Engineer: The target is a DUF779 domain-containing protein from Actinomycetes: MDPRPLTPRERAVLDALLDSTDGTLRSQAAGVRVVGTCGCGCPSIDFEPGYGLGMTVRADAVVRGTPAGLFLYSVKDQRRGEVLGGIEWDSVEDTDPPEFPSPDLLDIPPRR

The starting nanobody, numbered sequentially, is: EVQLVESGGGLVQAGGSLRLSCVASGITLGNGLNAWYRQPPGNERDWVATILRLVTGYADSVKGRFTVSRDNAKNTLYLQMNSLEPEDTATYYCWDNQNRIWGQGTLVTVSS

Co-folded model of the target and the binder:
Amino acid sequence: MDPRPLTPRERAVLDALLDSTDGTLRSQAAGVRVVGTCGCGCPSIDFEPGYGLGMTVRADAVVRGTPAGLFLYSVKDQRRGEVLGGIEWDSVEDTDPPEFPSPDLLDIPPRR
Amino acid sequence: EVQLVESGGGLVQAGGSLRLSCVASGITLGNGLNAWYRQPPGNERDWVATILRLVTGYADSVKGRFTVSRDNAKNTLYLQMNSLEPEDTATYYCWDNQNRIWGQGTLVTVSS
Repeated sequence: MDPRPLTPRERAVLDALLDSTDGTLRSQAAGVRVVGTCGCGCPSIDFEPGYGLGMTVRADAVVRGTPAGLFLYSVKDQRRGEVLGGIEWDSVEDTDPPEFPSPDLLDIPPRR
Repeated sequence: EVQLVESGGGLVQAGGSLRLSCVASGITLGNGLNAWYRQPPGNERDWVATILRLVTGYADSVKGRFTVSRDNAKNTLYLQMNSLEPEDTATYYCWDNQNRIWGQGTLVTVSS
């Protein structure tokens, strides 16, 4: 797919997840674009091409009162080192929302 | 060879406690979403608890009484159930979202 900007909801969720991290990847947030999505209709977004292996989970959240969760991951680029990789939707049930929930509905663990 | 096996169910009086275990083989827990569900007799399977890496979520009916945890070294998911009520009577199932598999279940019967 052609790269696109993040939607306001995607940006809000990215920022909320990054607030729970040690901040080392924060400077990359302004420059990321969506370069891939799940073909299954889930709201997962990728900022880097072609990664299913080598993910490092940087933050995770549960959707309050539901079985669902999501996580922010990074990937290793040979030239740039560790870069923001995407946000993956992690659904226990086979119901996928068209977009991420509001950050107000997420339980995110404290910064580590 | 891939399976989840629950244990620890049984008959307990109201107000009592049980600890359920779910041992995984052929797959590794710990980097994904795991969950407990339960199916009361004659009813649909209901969500109980979800665990990601450091964050947990609970159904309102069990919040404050049940605790989900995971021991990655033992490849085992746990559900500590306290202050049990007759309405908690169900077959309890563990779920691994990465591999999309269920365990066979363990029956919990709470008598008044």

Analyst: All structures and binding outcomes here are computed, and none has been measured.

Engineer: In which direction does L52F push binding?

Analyst: Sharply downward, by prediction. The binder's Leu52, in CDR2, packs against target Asp60 and Gly69. Phenylalanine yields no reliable pose, perhaps because its rigid ring is harder to accommodate.

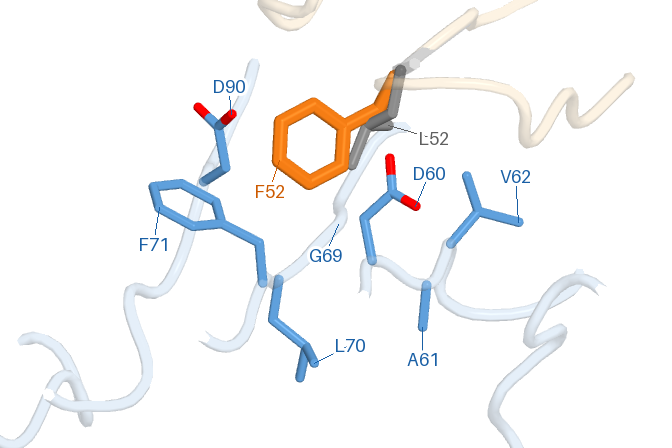
L52F overlaid on the earlier pose near target Asp60 and Gly69, with the old side chain gray, the new orange and target residues blue. Here and below, any dashes link polar atoms that lie close in one sampled model; the text goes by what most predictions agree on, which may be fewer bonds.

Engineer: After G57I, does the binder hold the target more or less tightly?

Analyst: Much less tightly, the prediction suggests. The binder's Gly57, in CDR2, only grazes target Val62. With isoleucine the complex cannot be modelled confidently, so there may be little room for a side chain.

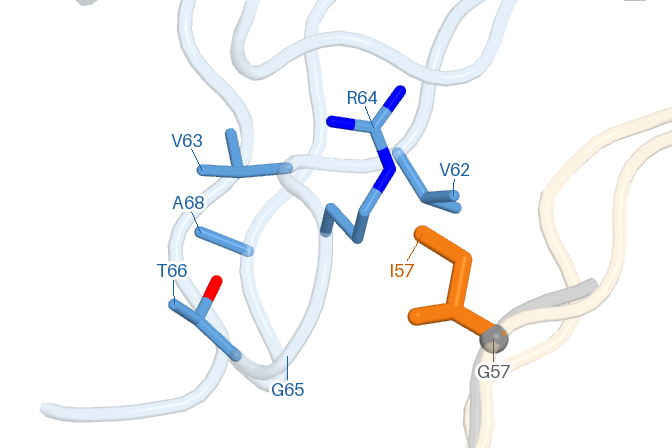
G57I overlaid on the earlier pose near target Val62 and Gly65.

Engineer: Does R53G improve recognition of the target?

Analyst: No, predicted recognition worsens greatly. Arg53, in CDR2, lies against target Val57, hydrogen-bonds to its backbone, and uses its own backbone to bond with target Asp60. Glycine gives no dependable pose. It removes a like charge near target Arg112, but the lost packing and added flexibility probably matter more.

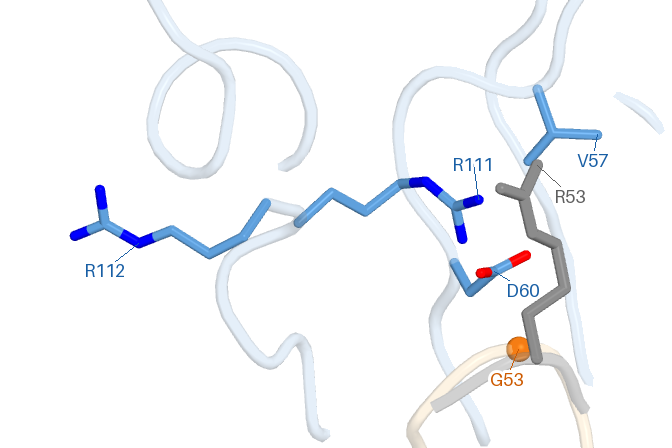
R53G with target Val57, Asp60 and Arg112.

Engineer: Is T50V an improvement or a regression?

Analyst: A predicted improvement, making this the best design so far. In CDR2, Thr50 hydrogen-bonds to the backbone of target Pro67. The similarly sized valine instead packs against target Pro67 and Val62, and a nonpolar group plausibly suits those neighbours better. Elsewhere, the binder's Leu33 gains packing on target Ala68 and a backbone hydrogen bond to target Asp90, while its Arg100 loses a bond to target Ser91.

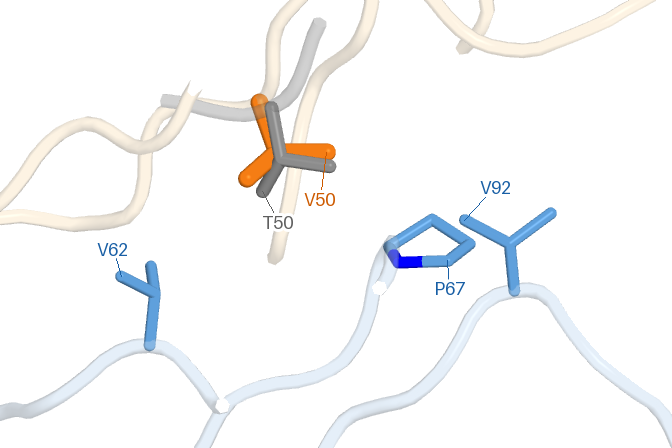
T50V with target Val62 and Pro67.

Engineer: With Val50 kept, is N97K harmful or helpful to the complex?

Analyst: Very harmful, as modelled. Asn97, in CDR3, hydrogen-bonds to target Asp90 and the backbone of target Ser91, and touches target Val92. Lysine leaves the pose uncertain. Its charge might seem to suit an aspartate, but it probably cannot reproduce the short amide's bonds.

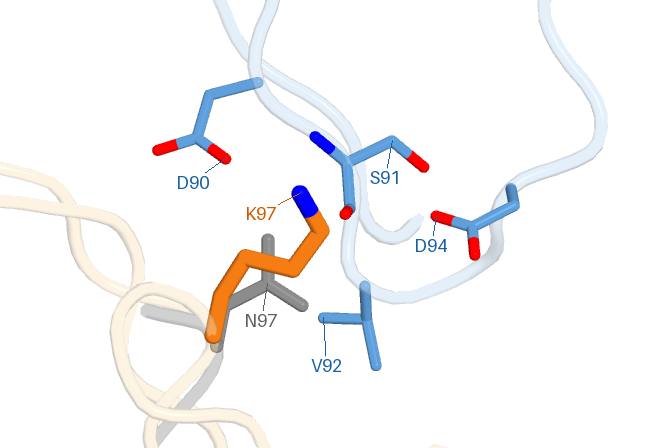
N97K with target Asp90, Ser91 and Val92.

Engineer: Is binding preserved in the L33R variant?

Analyst: No, it is predicted to fall steeply. Leu33, in CDR1, rests against target Ala68 and Asp90, with a backbone hydrogen bond to the latter. Arginine produces no trustworthy pose, suggesting that compact packing matters more here than an opposite charge.

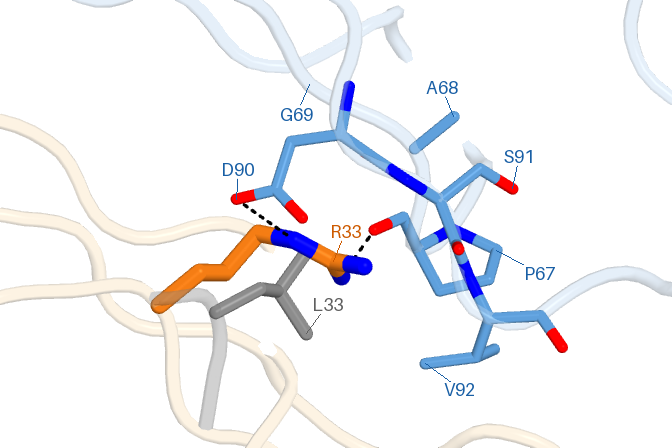
L33R with target Ala68 and Asp90.

Engineer: Which way does G57W move binding?

Analyst: Far downward, in the prediction. Tryptophan replaces the binder's slight touch on target Val62 with a large ring, and no convincing complex emerges. As with isoleucine, crowding is plausible, though the backbone may also need glycine's flexibility.

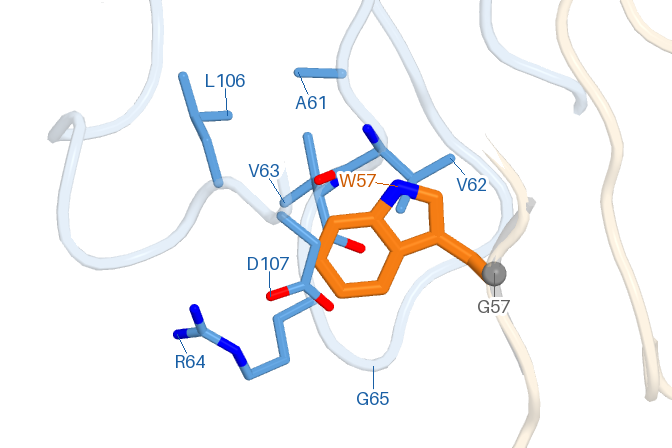
G57W overlaid on the earlier pose near target Val62 and Arg64.

Engineer: With L52F on the Val50 design, is binding tighter or weaker?

Analyst: Much weaker, by prediction. Leucine still meets target Asp60 and Gly69, and phenylalanine again has no reliable pose. Val50 apparently does not help the ring fit.

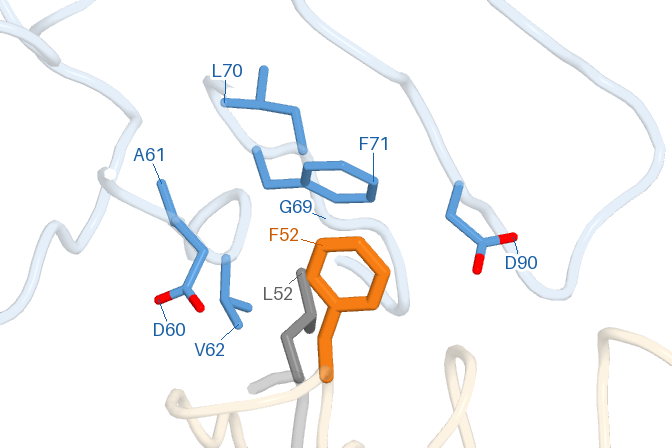
L52F with target Asp60, Gly69 and Phe71.

Engineer: Does L52Y improve recognition?

Analyst: No, predicted recognition is far poorer. Tyrosine offers a hydroxyl that could in principle bond with target Asp60, but the model finds no settled placement. It probably shares phenylalanine's difficulty in replacing leucine's shape.

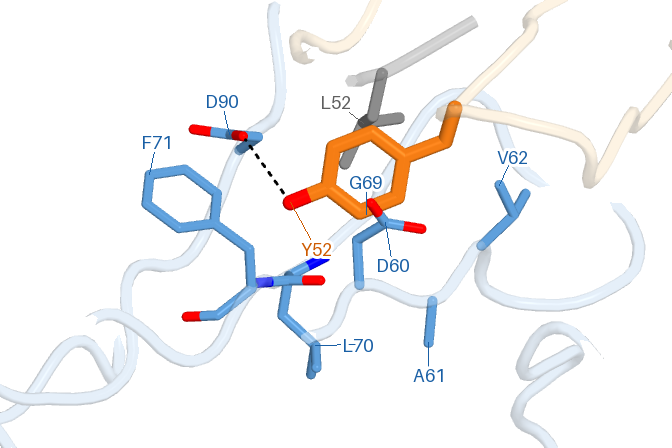
L52Y with target Asp60, Gly69 and Asp90.

Engineer: Is N97R a step forward or back from the best design so far?

Analyst: A large predicted step back. Arginine can pair with an aspartate, yet no credible pose replaces asparagine's bonds to target Asp90 and Ser91. Like lysine, it may be too long.

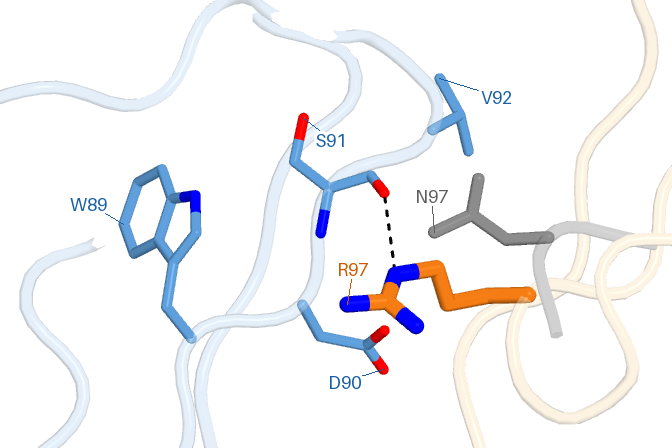
N97R with target Asp90, Ser91 and Val92.

Engineer: Does N97D help or harm the complex?

Analyst: It is expected to harm it badly, and the pose is unresolved. Aspartate keeps asparagine's size but loses its hydrogen-bond donor and would put a negative charge beside target Asp90. Size alone seems insufficient.

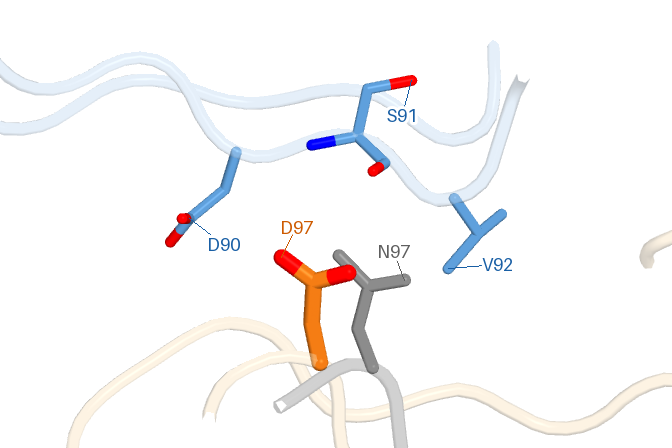
N97D with target Asp90, Ser91 and Val92.

Engineer: Does binding hold up with N97Q?

Analyst: No, predicted binding is reduced, though less severely. Glutamine keeps the hydrogen bond to target Ser91's backbone but loses the bond to target Asp90 and the packing on target Val92. This position appears to need both the amide and asparagine's exact reach.

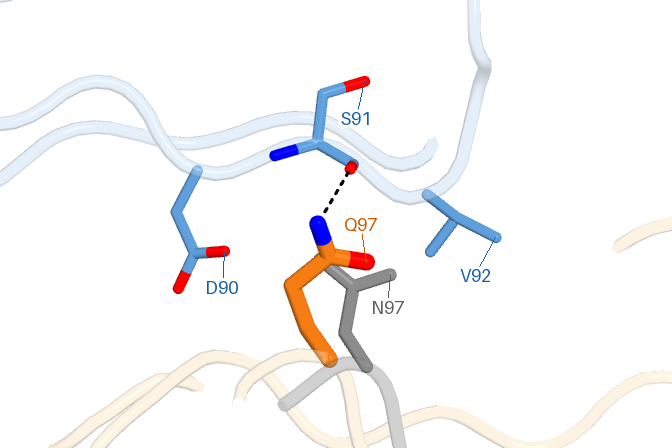
N97Q with target Asp90, Ser91 and Val92.

Engineer: Where does L52K take binding?

Analyst: Steeply downward, as computed. Leucine packs against the acidic target Asp60, yet lysine gives no dependable complex. Burying a charge may cost more than any pairing returns.

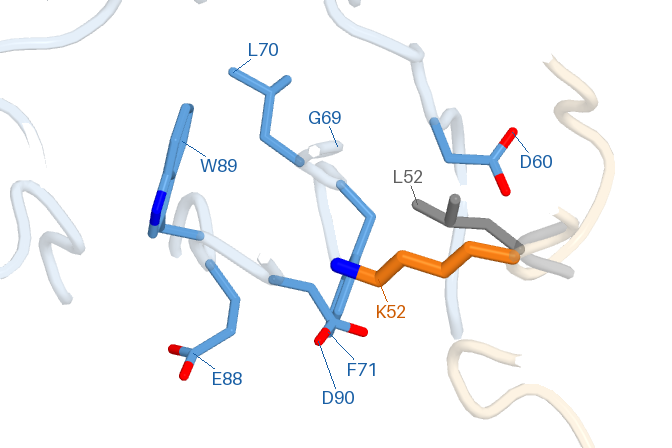
L52K overlaid on the earlier pose near target Asp60, Gly69 and Asp90.

Engineer: After R53F, is the grip stronger or weaker?

Analyst: Much stronger, by prediction, and this becomes the best design so far. In the Val50 design, Arg53 packs on target Val57 and makes a backbone hydrogen bond to target Asp60. Phenylalanine keeps both and reaches target Phe71, while the binder's Leu52 gains contact with target Asp90. Together with the glycine result, this suggests a hydrophobic patch that rewards a large nonpolar side chain.

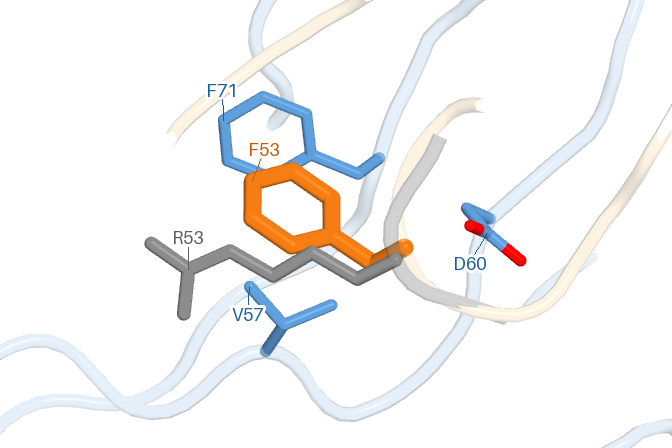
R53F with target Val57, Asp60 and Phe71.

Engineer: With Val50 and Phe53 in place, does L52F improve recognition?

Analyst: No, predicted recognition worsens, although this time there is a pose. Leu52 now touches target Asp60, Gly69, Leu70 and Asp90. Phenylalanine retains these and adds target Phe71. The binder's Leu33 also reaches target Ser91, and its Arg100 forms a salt bridge with target Asp94. These added contacts do not explain the decline.

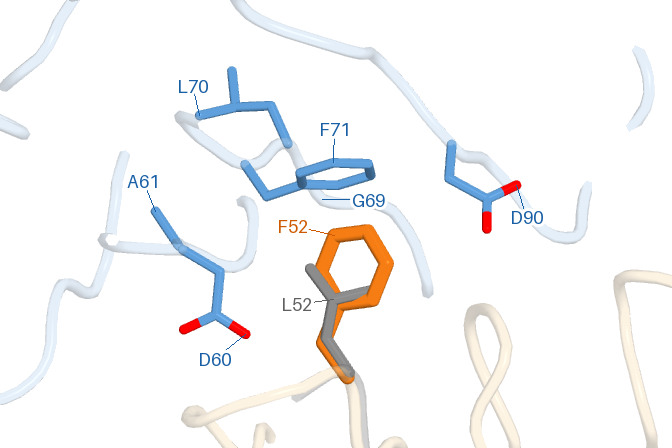
L52F with target Asp60, Gly69, Leu70, Phe71 and Asp90.

Engineer: Is L54R a gain or a loss?

Analyst: A predicted gain, so Arg54 joins Val50 and Phe53 in the best design so far. Leu54, in CDR2, packs on target Asp60 and bonds to it through the backbone. Arginine keeps that bond and trades the packing for contact with target Pro109 and Arg112, plus a hydrogen bond to target Pro110's backbone. The binder's Phe53 now packs on target Asp60. A polar side chain may suit this spot better.

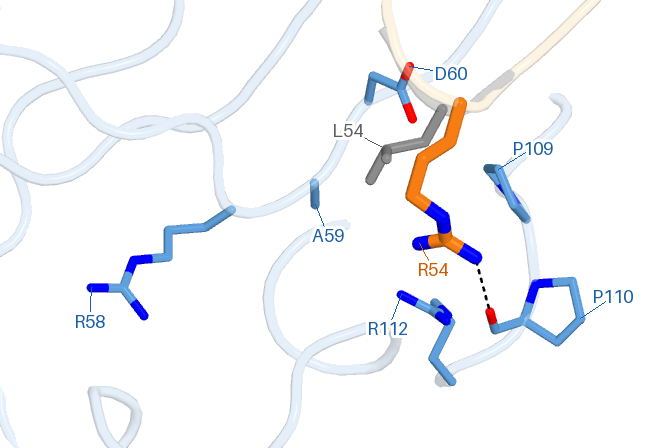
L54R with target Asp60, Pro109, Pro110 and Arg112.

Engineer: Is L52V harmful or helpful?

Analyst: Harmful, the prediction indicates. Leucine in this design contacts target Asp60, Gly69, Leu70, Phe71 and Asp90. The shorter valine reaches only Asp60, and the binder's Asn97 loses its packing on target Val92. Valine seems to underfill a site where larger rings also fare worse.

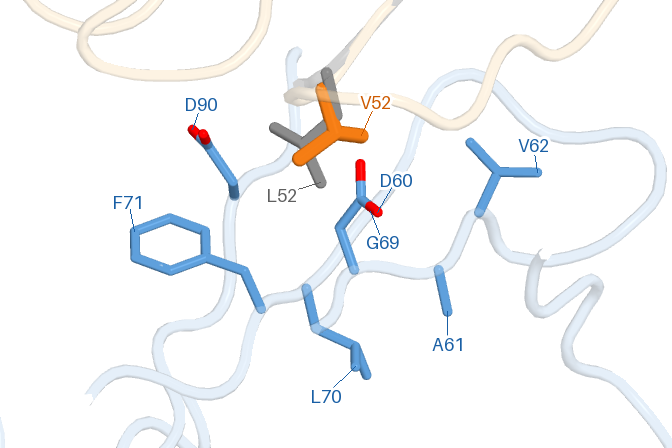
L52V with target Asp60, Gly69, Leu70, Phe71 and Asp90.

Engineer: Is binding preserved with R54S?

Analyst: Yes, predicted binding is essentially unchanged, and Arg54 stays. Serine gives up the contacts with target Pro109, Pro110 and Arg112, but keeps the backbone bond to target Asp60 and adds a side-chain one. Arginine's length and charge therefore look dispensable, and an extra hydrogen bond may be what both offer over leucine.

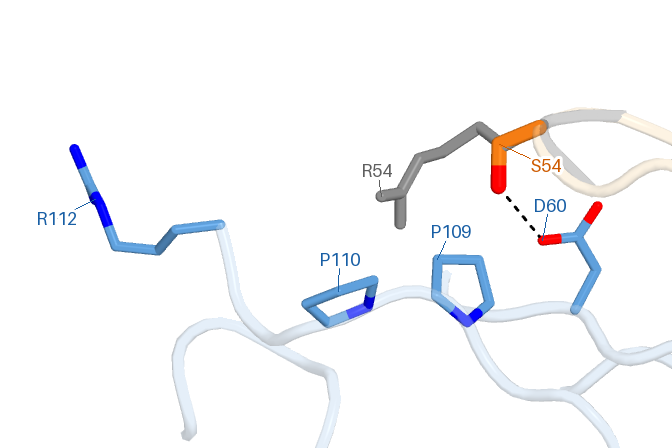
R54S with target Asp60, Pro109, Pro110 and Arg112.

Engineer: In which direction does L33Y push binding?

Analyst: Strongly downward, by prediction. Tyrosine keeps leucine's contacts with target Ala68 and Asp90, adds packing on target Pro67, and hydrogen-bonds to the backbones of target Pro67 and Ala68. The contacts alone cannot account for the drop, though arginine's result also suggests that larger, more polar side chains fit poorly.

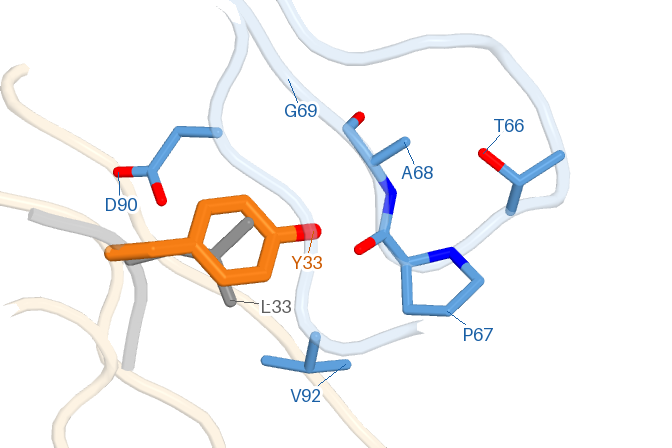
L33Y with target Pro67, Ala68 and Asp90.

Engineer: Which design is best overall?

Analyst: The one carrying T50V/R53F/L54R, predicted to bind far better than the start, with a confidently modelled interface: EVQLVESGGGLVQAGGSLRLSCVASGITLGNGLNAWYRQPPGNERDWVAVILFRVTGYADSVKGRFTVSRDNAKNTLYLQMNSLEPEDTATYYCWDNQNRIWGQGTLVTVSS

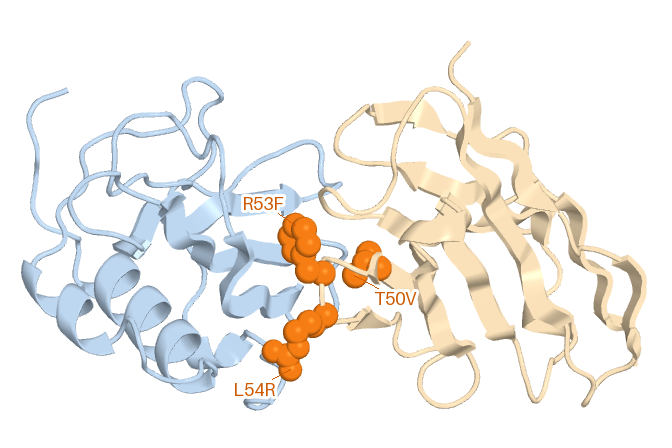
The whole final complex, with the target pale blue, the binder pale orange and the changed side chains as orange spheres.

Engineer: What does this target want from a binder?

Analyst: The predictions favor nonpolar packing in CDR2: valine at 50 against target Pro67, leucine at 52 beside target Gly69 through Phe71, and phenylalanine at 53 against target Val57 and Phe71. Position 54 does well with a hydrogen-bonding side chain, either arginine or serine, and the backbone of binder residues 53 to 55 bonds to target Asp60.

Around target Asp90, they favor the binder's compact Leu33 and the short amide of its Asn97. The binder's Tyr37 and Trp95 cover target Val92, its Trp47 covers target Gly65 through Pro67, and its Val55 meets target Val62 and Pro109, though no variant tests these four.

The predictions argue against bulk at binder position 57, glycine at 53, rings or a shorter side chain at 52, and tyrosine at 33. They also disfavor positive charges at 33, 52 and 97, despite the nearby target aspartates, and an acid or longer amide at 97.